# Point mutations in an antibody Fv against a bacterial heavy-metal-associated domain

## The starting interface

The starting design is an antibody Fv modeled against a bacterial heavy-metal-associated domain protein. All structures and changes in binding are predicted computationally, and none is confirmed by measurement.

Target sequence: MQTLELKIDGMTCGGCVNSVSRVLKAQAGVDDAQVELGRAVIRFDPAVTDAGKLRAAVEDAGYAVI

Starting design: VH: EVQLVQSGAEVKKPGESLKISCKGSGYRSTNLNRGWVRQMPGKGLEWMGIIQLYSSRIRYSPSFQGQVTISADKSITTAYLQWSSLKASDTAMYYCARLAFFDPNSYWGQGTLVTVSS VL: DIVMTQTPLSSPVTLGQPASISCRSSQSVVSSKGLISLSWLQQRPGQPPRLLIYDISDRASGVPDRFSGSGAGTDFTLKISRVEAEDVGVYYCMQQNPKTATFGGGTKVEIK

Structure prediction before any mutation:
Amino acid sequence: MQTLELKIDGMTCGGCVNSVSRVLKAQAGVDDAQVELGRAVIRFDPAVTDAGKLRAAVEDAGYAVI
Amino acid sequence: EVQLVQSGAEVKKPGESLKISCKGSGYRSTNLNRGWVRQMPGKGLEWMGIIQLYSSRIRYSPSFQGQVTISADKSITTAYLQWSSLKASDTAMYYCARLAFFDPNSYWGQGTLVTVSS
Amino acid sequence: DIVMTQTPLSSPVTLGQPASISCRSSQSVVSSKGLISLSWLQQRPGQPPRLLIYDISDRASGVPDRFSGSGAGTDFTLKISRVEAEDVGVYYCMQQNPKTATFGGGTKVEIK
Repeated sequence: MQTLELKIDGMTCGGCVNSVSRVLKAQAGVDDAQVELGRAVIRFDPAVTDAGKLRAAVEDAGYAVI
Repeated sequence: EVQLVQSGAEVKKPGESLKISCKGSGYRSTNLNRGWVRQMPGKGLEWMGIIQLYSSRIRYSPSFQGQVTISADKSITTAYLQWSSLKASDTAMYYCARLAFFDPNSYWGQGTLVTVSS
Repeated sequence: DIVMTQTPLSSPVTLGQPASISCRSSQSVVSSKGLISLSWLQQRPGQPPRLLIYDISDRASGVPDRFSGSGAGTDFTLKISRVEAEDVGVYYCMQQNPKTATFGGGTKVEIK
């Protein structure tokens, strides 16, 4: 398991925290995602996924990874 | 408050080029995505594509791939929709919108009416 | 592509009475393998669309509780429990996944 920290922009409300959390937890290989306004900390299996895929998932959901 | 402000109405002739804009303002608007939606006169909504302002990644609807160009200038928080050669069938209202998965909020521009006629 | 079919095309309603709008997708919009969302938009005359319902049944910010969404699989419903004059407009269902979106054809709600 590895840990990734993402800085996220475009979370315009508290409800967006839940949205980003759902998106990340739905990704294959994600064990846990702790999300707050502007930030996510993700625990994942590097044999299944990677930081690039996790950034892309957040971006595809409509939030910027900075 | 987040706002999306679009450029003004356009009256054009077939074959002319056009670039319309969607500028974001307000807190955290600089990195919001911009989706483009067409509404032909008296018709429903059609998704055209989307740009992620921060990464400049673009996705097109298959129906609009090769028909329009989506771009952005993130230094001025602005997305663009562009035609190289307009057709009369491009006459429509064009909306930009911030589209996010499971987002309880809605951010839509006011629309840009494009009229293409001889 | 997923096709979204709305019925009815027009829904004239007496003030204070309920309205019900149906949306059917050509494929299931909820998947254990992918995130697919079903939303409802309202477009009042002369205005841009606005979000009413996201994720099948959750009301968007500032949407009154007379609007409710329900459904599963391929069949979805928007209900207005008591239609008010401000509810006049066209209603669209929308499916989206992380990469695309598709709209239904729209349902016009009007006061008779």

Numbering is sequential along each chain, and binder residues are labeled VH or VL. In CDR-H2, VH Arg57 forms salt bridges with Glu59 and Asp60 on a target helix, and VH Arg59 also pairs with target Asp60. CDR-H3 lies along target Ala61 to Tyr63 and reaches Cys13, Ser19 and Arg22, while CDR-H1 meets the target loop around Gly10. VL Leu35 rests on target Val23 and Ala26, VL Asp55 pairs with target Arg22, and VL Pro98 lies against target Asp60.

Each mutant is compared with the template, meaning the best design up to that point.

## Contacts with the target's Gly10 loop and acidic helix

Binding to the target under VH L32D, in CDR-H1, is predicted to be impaired. VH Leu32 rests against target Gly10, but the mutant cannot be placed reliably, so the aspartate's contacts are unknown. A charge may be poorly suited to this small nonpolar contact. The leucine stays.

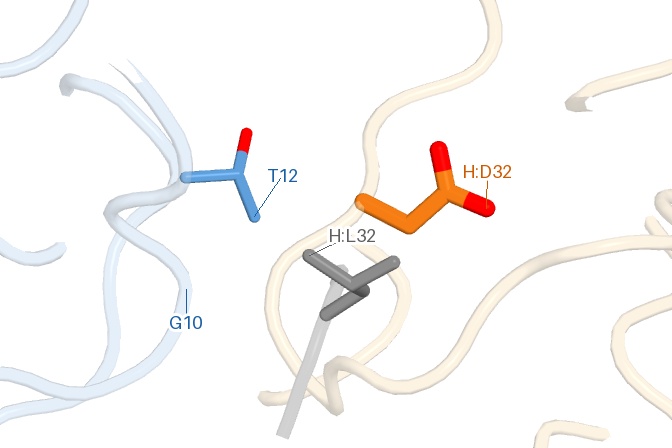
VH L32D beside target Gly10 and Thr12, with the old side chain in gray, the new one in orange and target residues in blue. The close-ups each come from a single predicted structure, whose polar contacts are dashed; the text goes by what most predictions agree on, which may be fewer bonds.

Modeling suggests that, with VH F101N in CDR-H3, the binder retains about the same affinity. Asparagine keeps the main-chain hydrogen bonds to target Ser19 and Ala61, which need no particular side chain. Packing against target Ala61 disappears, as does that of VH Ala100 against target Tyr63, at little apparent net cost. The template is unchanged.

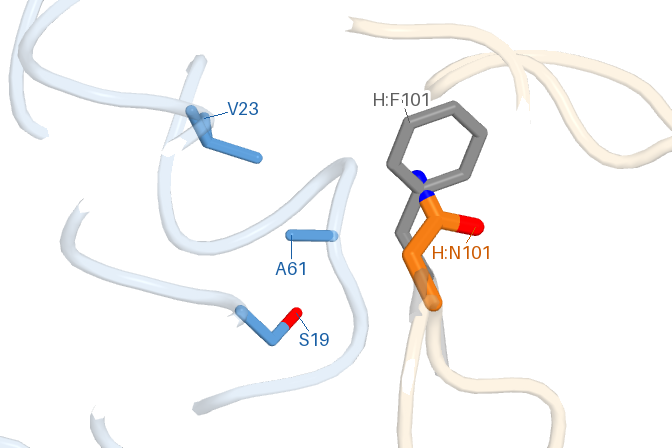
VH F101N with target Ser19, Val23 and Ala61.

The predicted affinity for VH Q52Y, in CDR-H2, is improved. Glutamine lies against target Glu59 and hydrogen-bonds to its backbone, whereas tyrosine covers both Glu59 and Asp60 and hydrogen-bonds to the latter. A neutral ring ending in a hydroxyl donor plausibly suits this acidic surface. Elsewhere, VH Leu32 and VH Asp103 gain contacts with target Tyr63, while VH Asn31 loses its packing and VH Arg98 its bond to target Gly10. This mutant becomes the template.

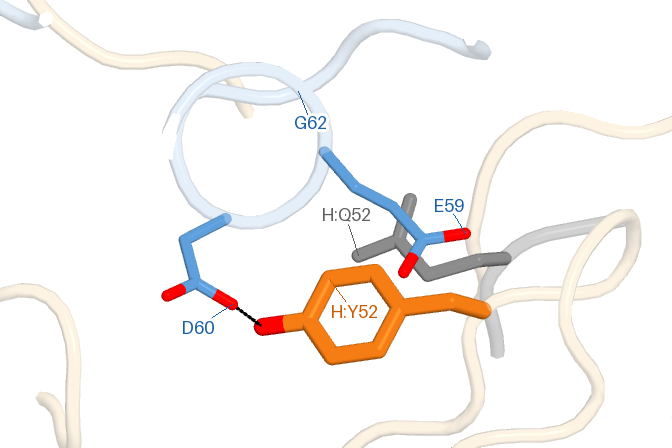
VH Q52Y with target Glu59, Asp60 and Gly62.

Binding under VH L32Y is predicted to be severely impaired. Leucine fits against target Gly10 and Tyr63, but the larger tyrosine only grazes target Gly10, Thr12 and Gly62. Together with the aspartate result, this suggests a site suited to a nonpolar side chain of moderate size. The mutation is dropped.

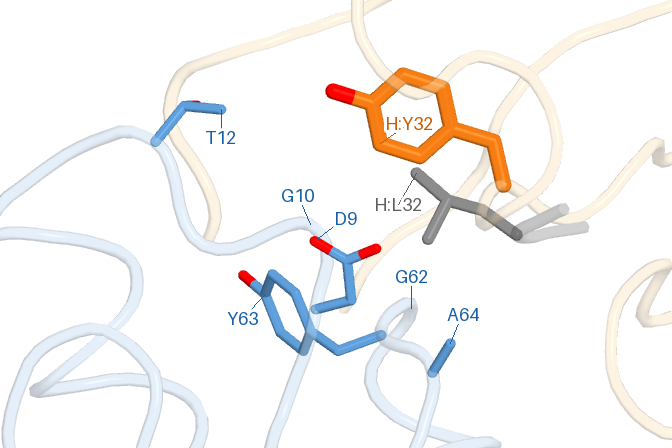
VH L32Y with target residues including Gly10, Thr12, Gly62 and Tyr63.

Modeling suggests that VH Y52E costs the binder much of its affinity. Glutamate still lies against target Glu59, but it gives up the tyrosine's contacts with target Asp60 and brings a negative charge close to both residues. Repulsion is the likely cause, perhaps compounded by lost hydrogen bonds from VH Ser55 to target Glu59 and from VH Asp103 to target Tyr63. A few contacts regained elsewhere do not compensate, and the template keeps its tyrosine.

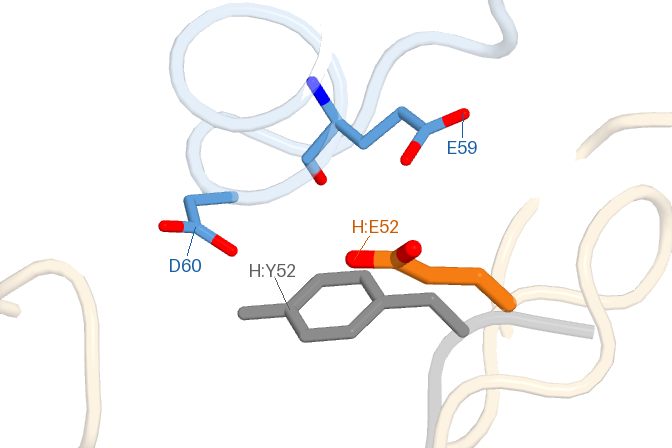
VH Y52E with target Glu59 and Asp60.

The computed affinity for VH R59L, in CDR-H2, is essentially unaltered. The salt bridge to target Asp60 is lost, and leucine makes no lasting contact in its place. VH Phe101 gains packing against that aspartate while losing its bond to target Ser19. The bridge may be dispensable because VH Arg57 and VH Tyr52 already engage the same residue. The mutation is not carried forward.

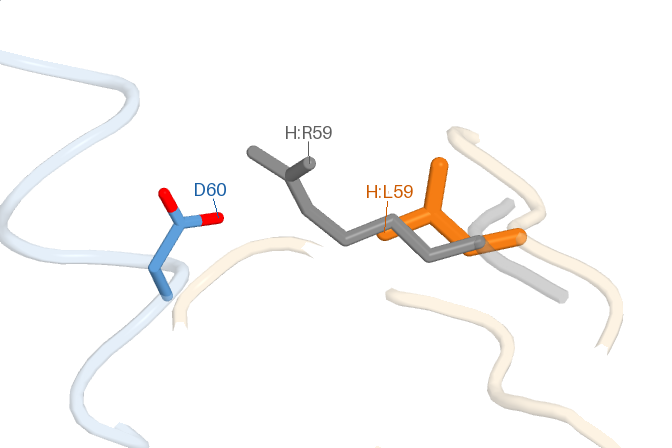
VH R59L with target Asp60.

Binding under VH R57K, in the same loop, is predicted to be impaired. Lysine forms salt bridges with target Glu59 and Asp60 just as arginine does, so the contacts do not explain the loss. One possibility is that arginine's broad guanidinium group spans neighboring carboxylates better than a single amine. Arginine is retained.

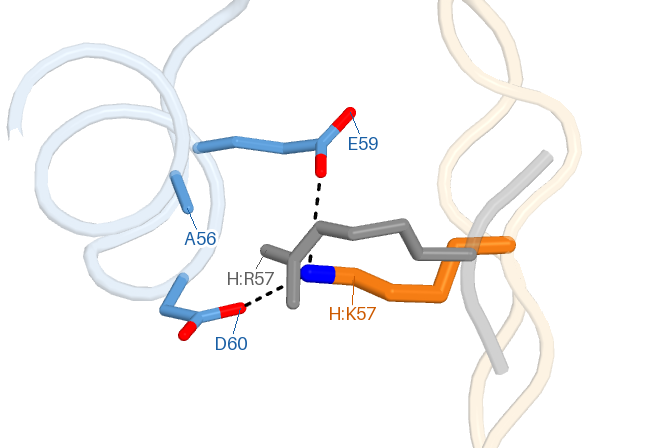
VH R57K with target Ala56, Glu59 and Asp60.

## Contacts along the target's C-terminal segment

Modeling suggests that, with VH F101L, the binder gains affinity for the target. Leucine keeps both the backbone hydrogen bond and the packing with target Ala61, although the bond to target Ser19 is lost. VH Leu32 also gains contact with target Ala64. Leucine may fit here more easily than phenylalanine while supplying packing that asparagine lacks, but the contacts alone do not establish this. The mutation joins VH Q52Y in the template.

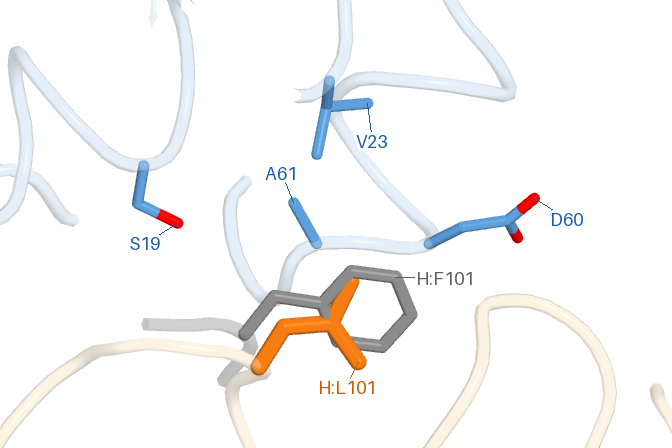
VH F101L with target Ser19, Val23, Asp60 and Ala61.

The predicted affinity for VH Y54M, in CDR-H2, is improved. Tyrosine packs against target Val65 and Ile66, whereas methionine only brushes these residues and target Glu59 and Ala64. VH Leu32 also loses its contact with target Ala64. This lighter packing does not account for the gain, though a flexible side chain might be easier to accommodate here than a rigid ring. The template now carries VH Q52Y+Y54M+F101L.

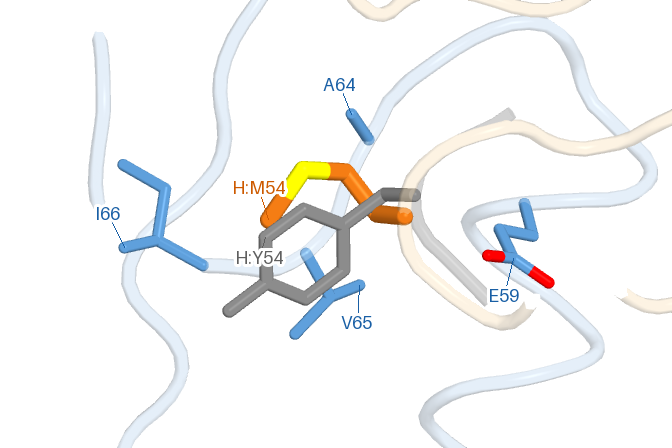
VH Y54M with target Glu59, Ala64, Val65 and Ile66.

Binding under VH R98L, in CDR-H3, is predicted to be greatly impaired. Arginine hydrogen-bonds to the backbone of target Gly62, while leucine has no side-chain donor and makes no persistent contact. VH Asn105 also loses its bond to target Thr12, and VH Asp103 its packing against target Tyr63, suggesting that the arginine helps position the rest of the loop. It stays in the template.

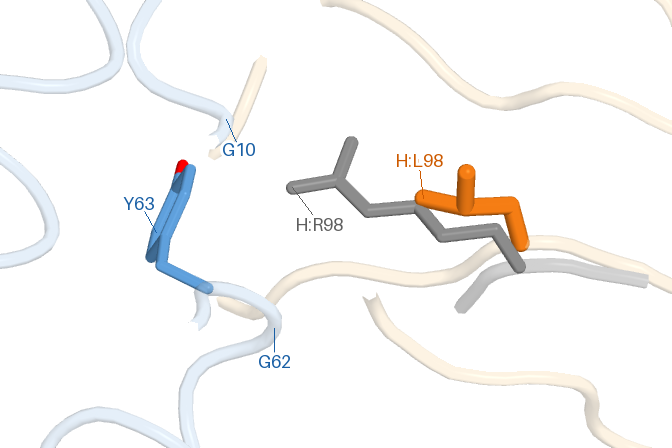
VH R98L with target Gly10, Gly62 and Tyr63.

## CDR-H2 at target Glu59 and Asp60

Modeling suggests that, with VH Y52N, the binder loses a great deal of affinity. Asparagine hydrogen-bonds to the backbone of target Glu59 and Tyr63, and VH Asn31 gains contacts with target Asp9 and Ala64. However, the ring's packing and its bond to target Asp60 are gone, along with the bonds from VH Ser55 to target Glu59. Of the residues tried here, only tyrosine both packs against and bonds to target Asp60, which may explain its advantage. The template is unchanged.

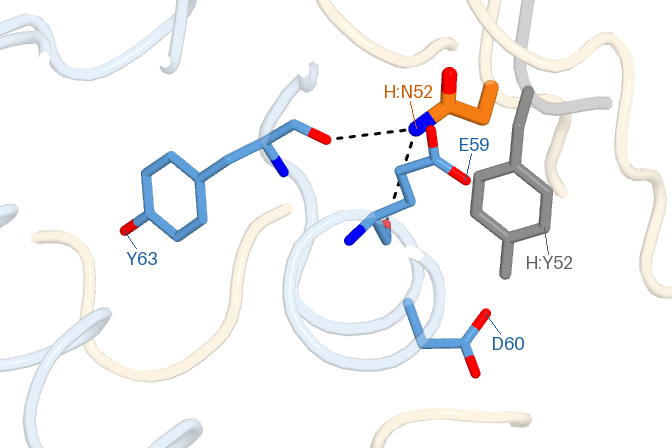
VH Y52N with target Glu59, Asp60 and Tyr63.

The computed affinity for VH R57N is severely compromised. In this template, arginine lies against target Ala56 and pairs with target Glu59 and Asp60, whereas the short, neutral asparagine scarcely reaches Glu59. VH Tyr52, VH Asp103 and VH Asn105 lose contacts as well. Lysine's milder penalty suggests that charge and reach both matter, with arginine's shape adding something further. The mutation is discarded.

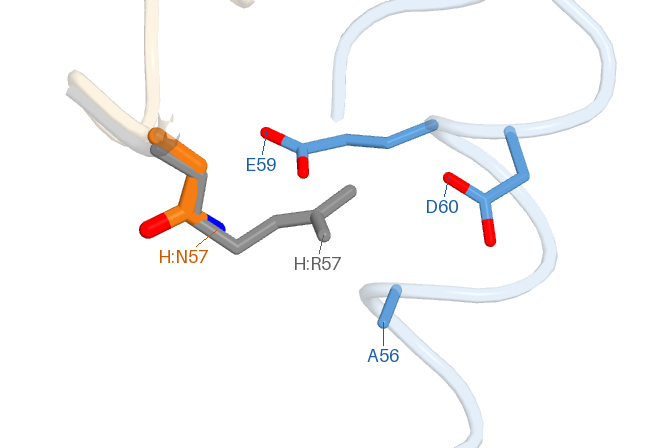
VH R57N with target Ala56, Glu59 and Asp60.

## CDR-H1 and CDR-H3 around target Gly62 and Tyr63

Binding under VH N33D, in CDR-H1, is predicted to be strongly impaired. Asparagine makes only glancing contact with target Glu59 and Gly62, and aspartate similarly skims target Gly62 and Tyr63. These contacts do not explain so large a loss. Because the side chains are nearly the same size, the added negative charge near an acidic surface is a plausible cause. Asparagine is kept.

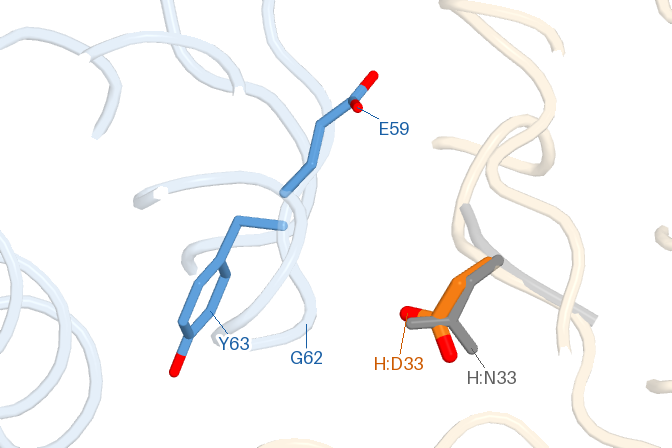
VH N33D with target Glu59, Gly62 and Tyr63.

Modeling suggests that, with VH N33R, the binder suffers a large loss of affinity. Arginine replaces the asparagine's faint contacts with a hydrogen bond to the backbone of target Asp60 and packing against target Gly62. VH Ala100 gains packing against target Tyr63, but VH Asp103 loses it, and VH Ser55 loses its backbone bond to target Glu59. With both charges disfavored, this position appears to suit a small, neutral residue. The template stays as it is.

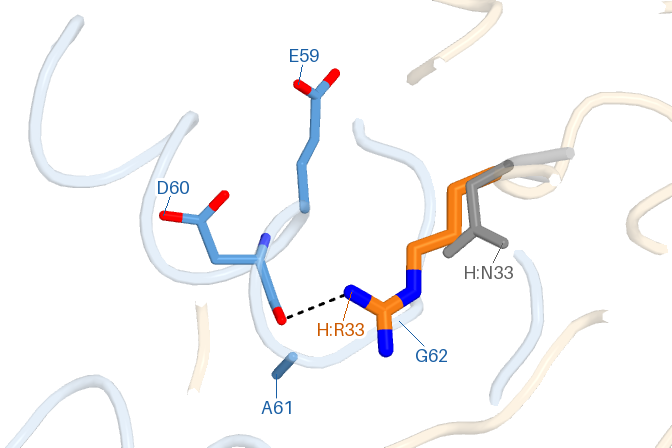
VH N33R with target Glu59, Asp60, Ala61 and Gly62.

The predicted affinity for VH D103E, in CDR-H3, is compromised. Aspartate both hydrogen-bonds to and packs against target Tyr63, while glutamate keeps only the hydrogen bond. The charge is the same, so the extra methylene probably spoils a close fit. The mutation is not adopted.

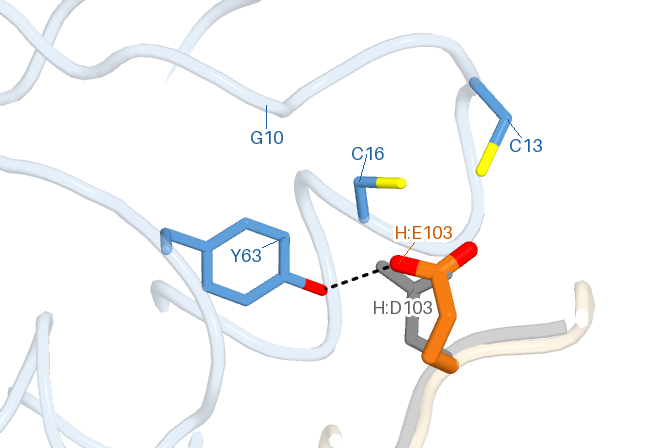
VH D103E with target Gly10, Cys13, Cys16 and Tyr63.

## The interface as a whole

The best design of the series carries VH Q52Y+Y54M+F101L. It is predicted to bind far better than the starting design, and its interface is modeled with confidence.

Final design: VH: EVQLVQSGAEVKKPGESLKISCKGSGYRSTNLNRGWVRQMPGKGLEWMGIIYLMSSRIRYSPSFQGQVTISADKSITTAYLQWSSLKASDTAMYYCARLALFDPNSYWGQGTLVTVSS VL: DIVMTQTPLSSPVTLGQPASISCRSSQSVVSSKGLISLSWLQQRPGQPPRLLIYDISDRASGVPDRFSGSGAGTDFTLKISRVEAEDVGVYYCMQQNPKTATFGGGTKVEIK

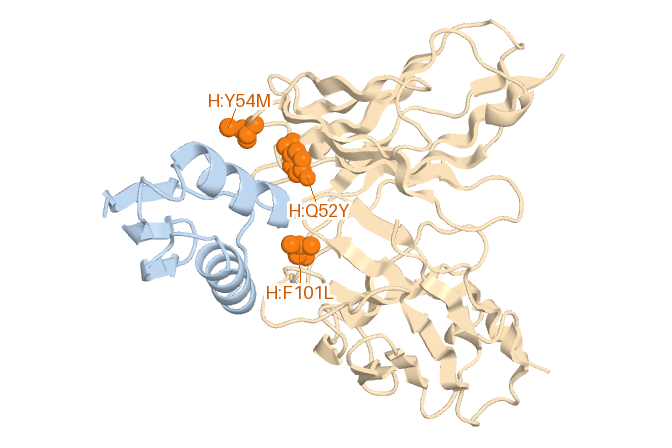
The final complex, with the target in pale blue, the binder in pale orange and the side chains that differ from the start as orange spheres.

The predictions favor a binder that meets target Glu59 and Asp60 with tyrosine at VH 52, for packing and a hydrogen bond, and arginine at VH 57, for a long, positively charged reach. Around target Gly10, Gly62 and Tyr63, they favor leucine at VH 32, a small neutral asparagine at VH 33, a hydrogen-bonding arginine at VH 98 and the short carboxylate of aspartate at VH 103. Leucine at VH 101 and methionine at VH 54 are preferred to the aromatic residues they replace, while the salt bridge from VH 59 appears optional. The VL contacts persist but are untested.

The models argue against negative charge at VH 32, 33 or 52, bulky replacements at VH 32 or 33, short side chains at VH 52 or 57, and loss of the donor at VH 98. Even substitutions that conserve charge at VH 57 and VH 103 are predicted to weaken binding, so this target appears to select for side-chain shape as well as charge.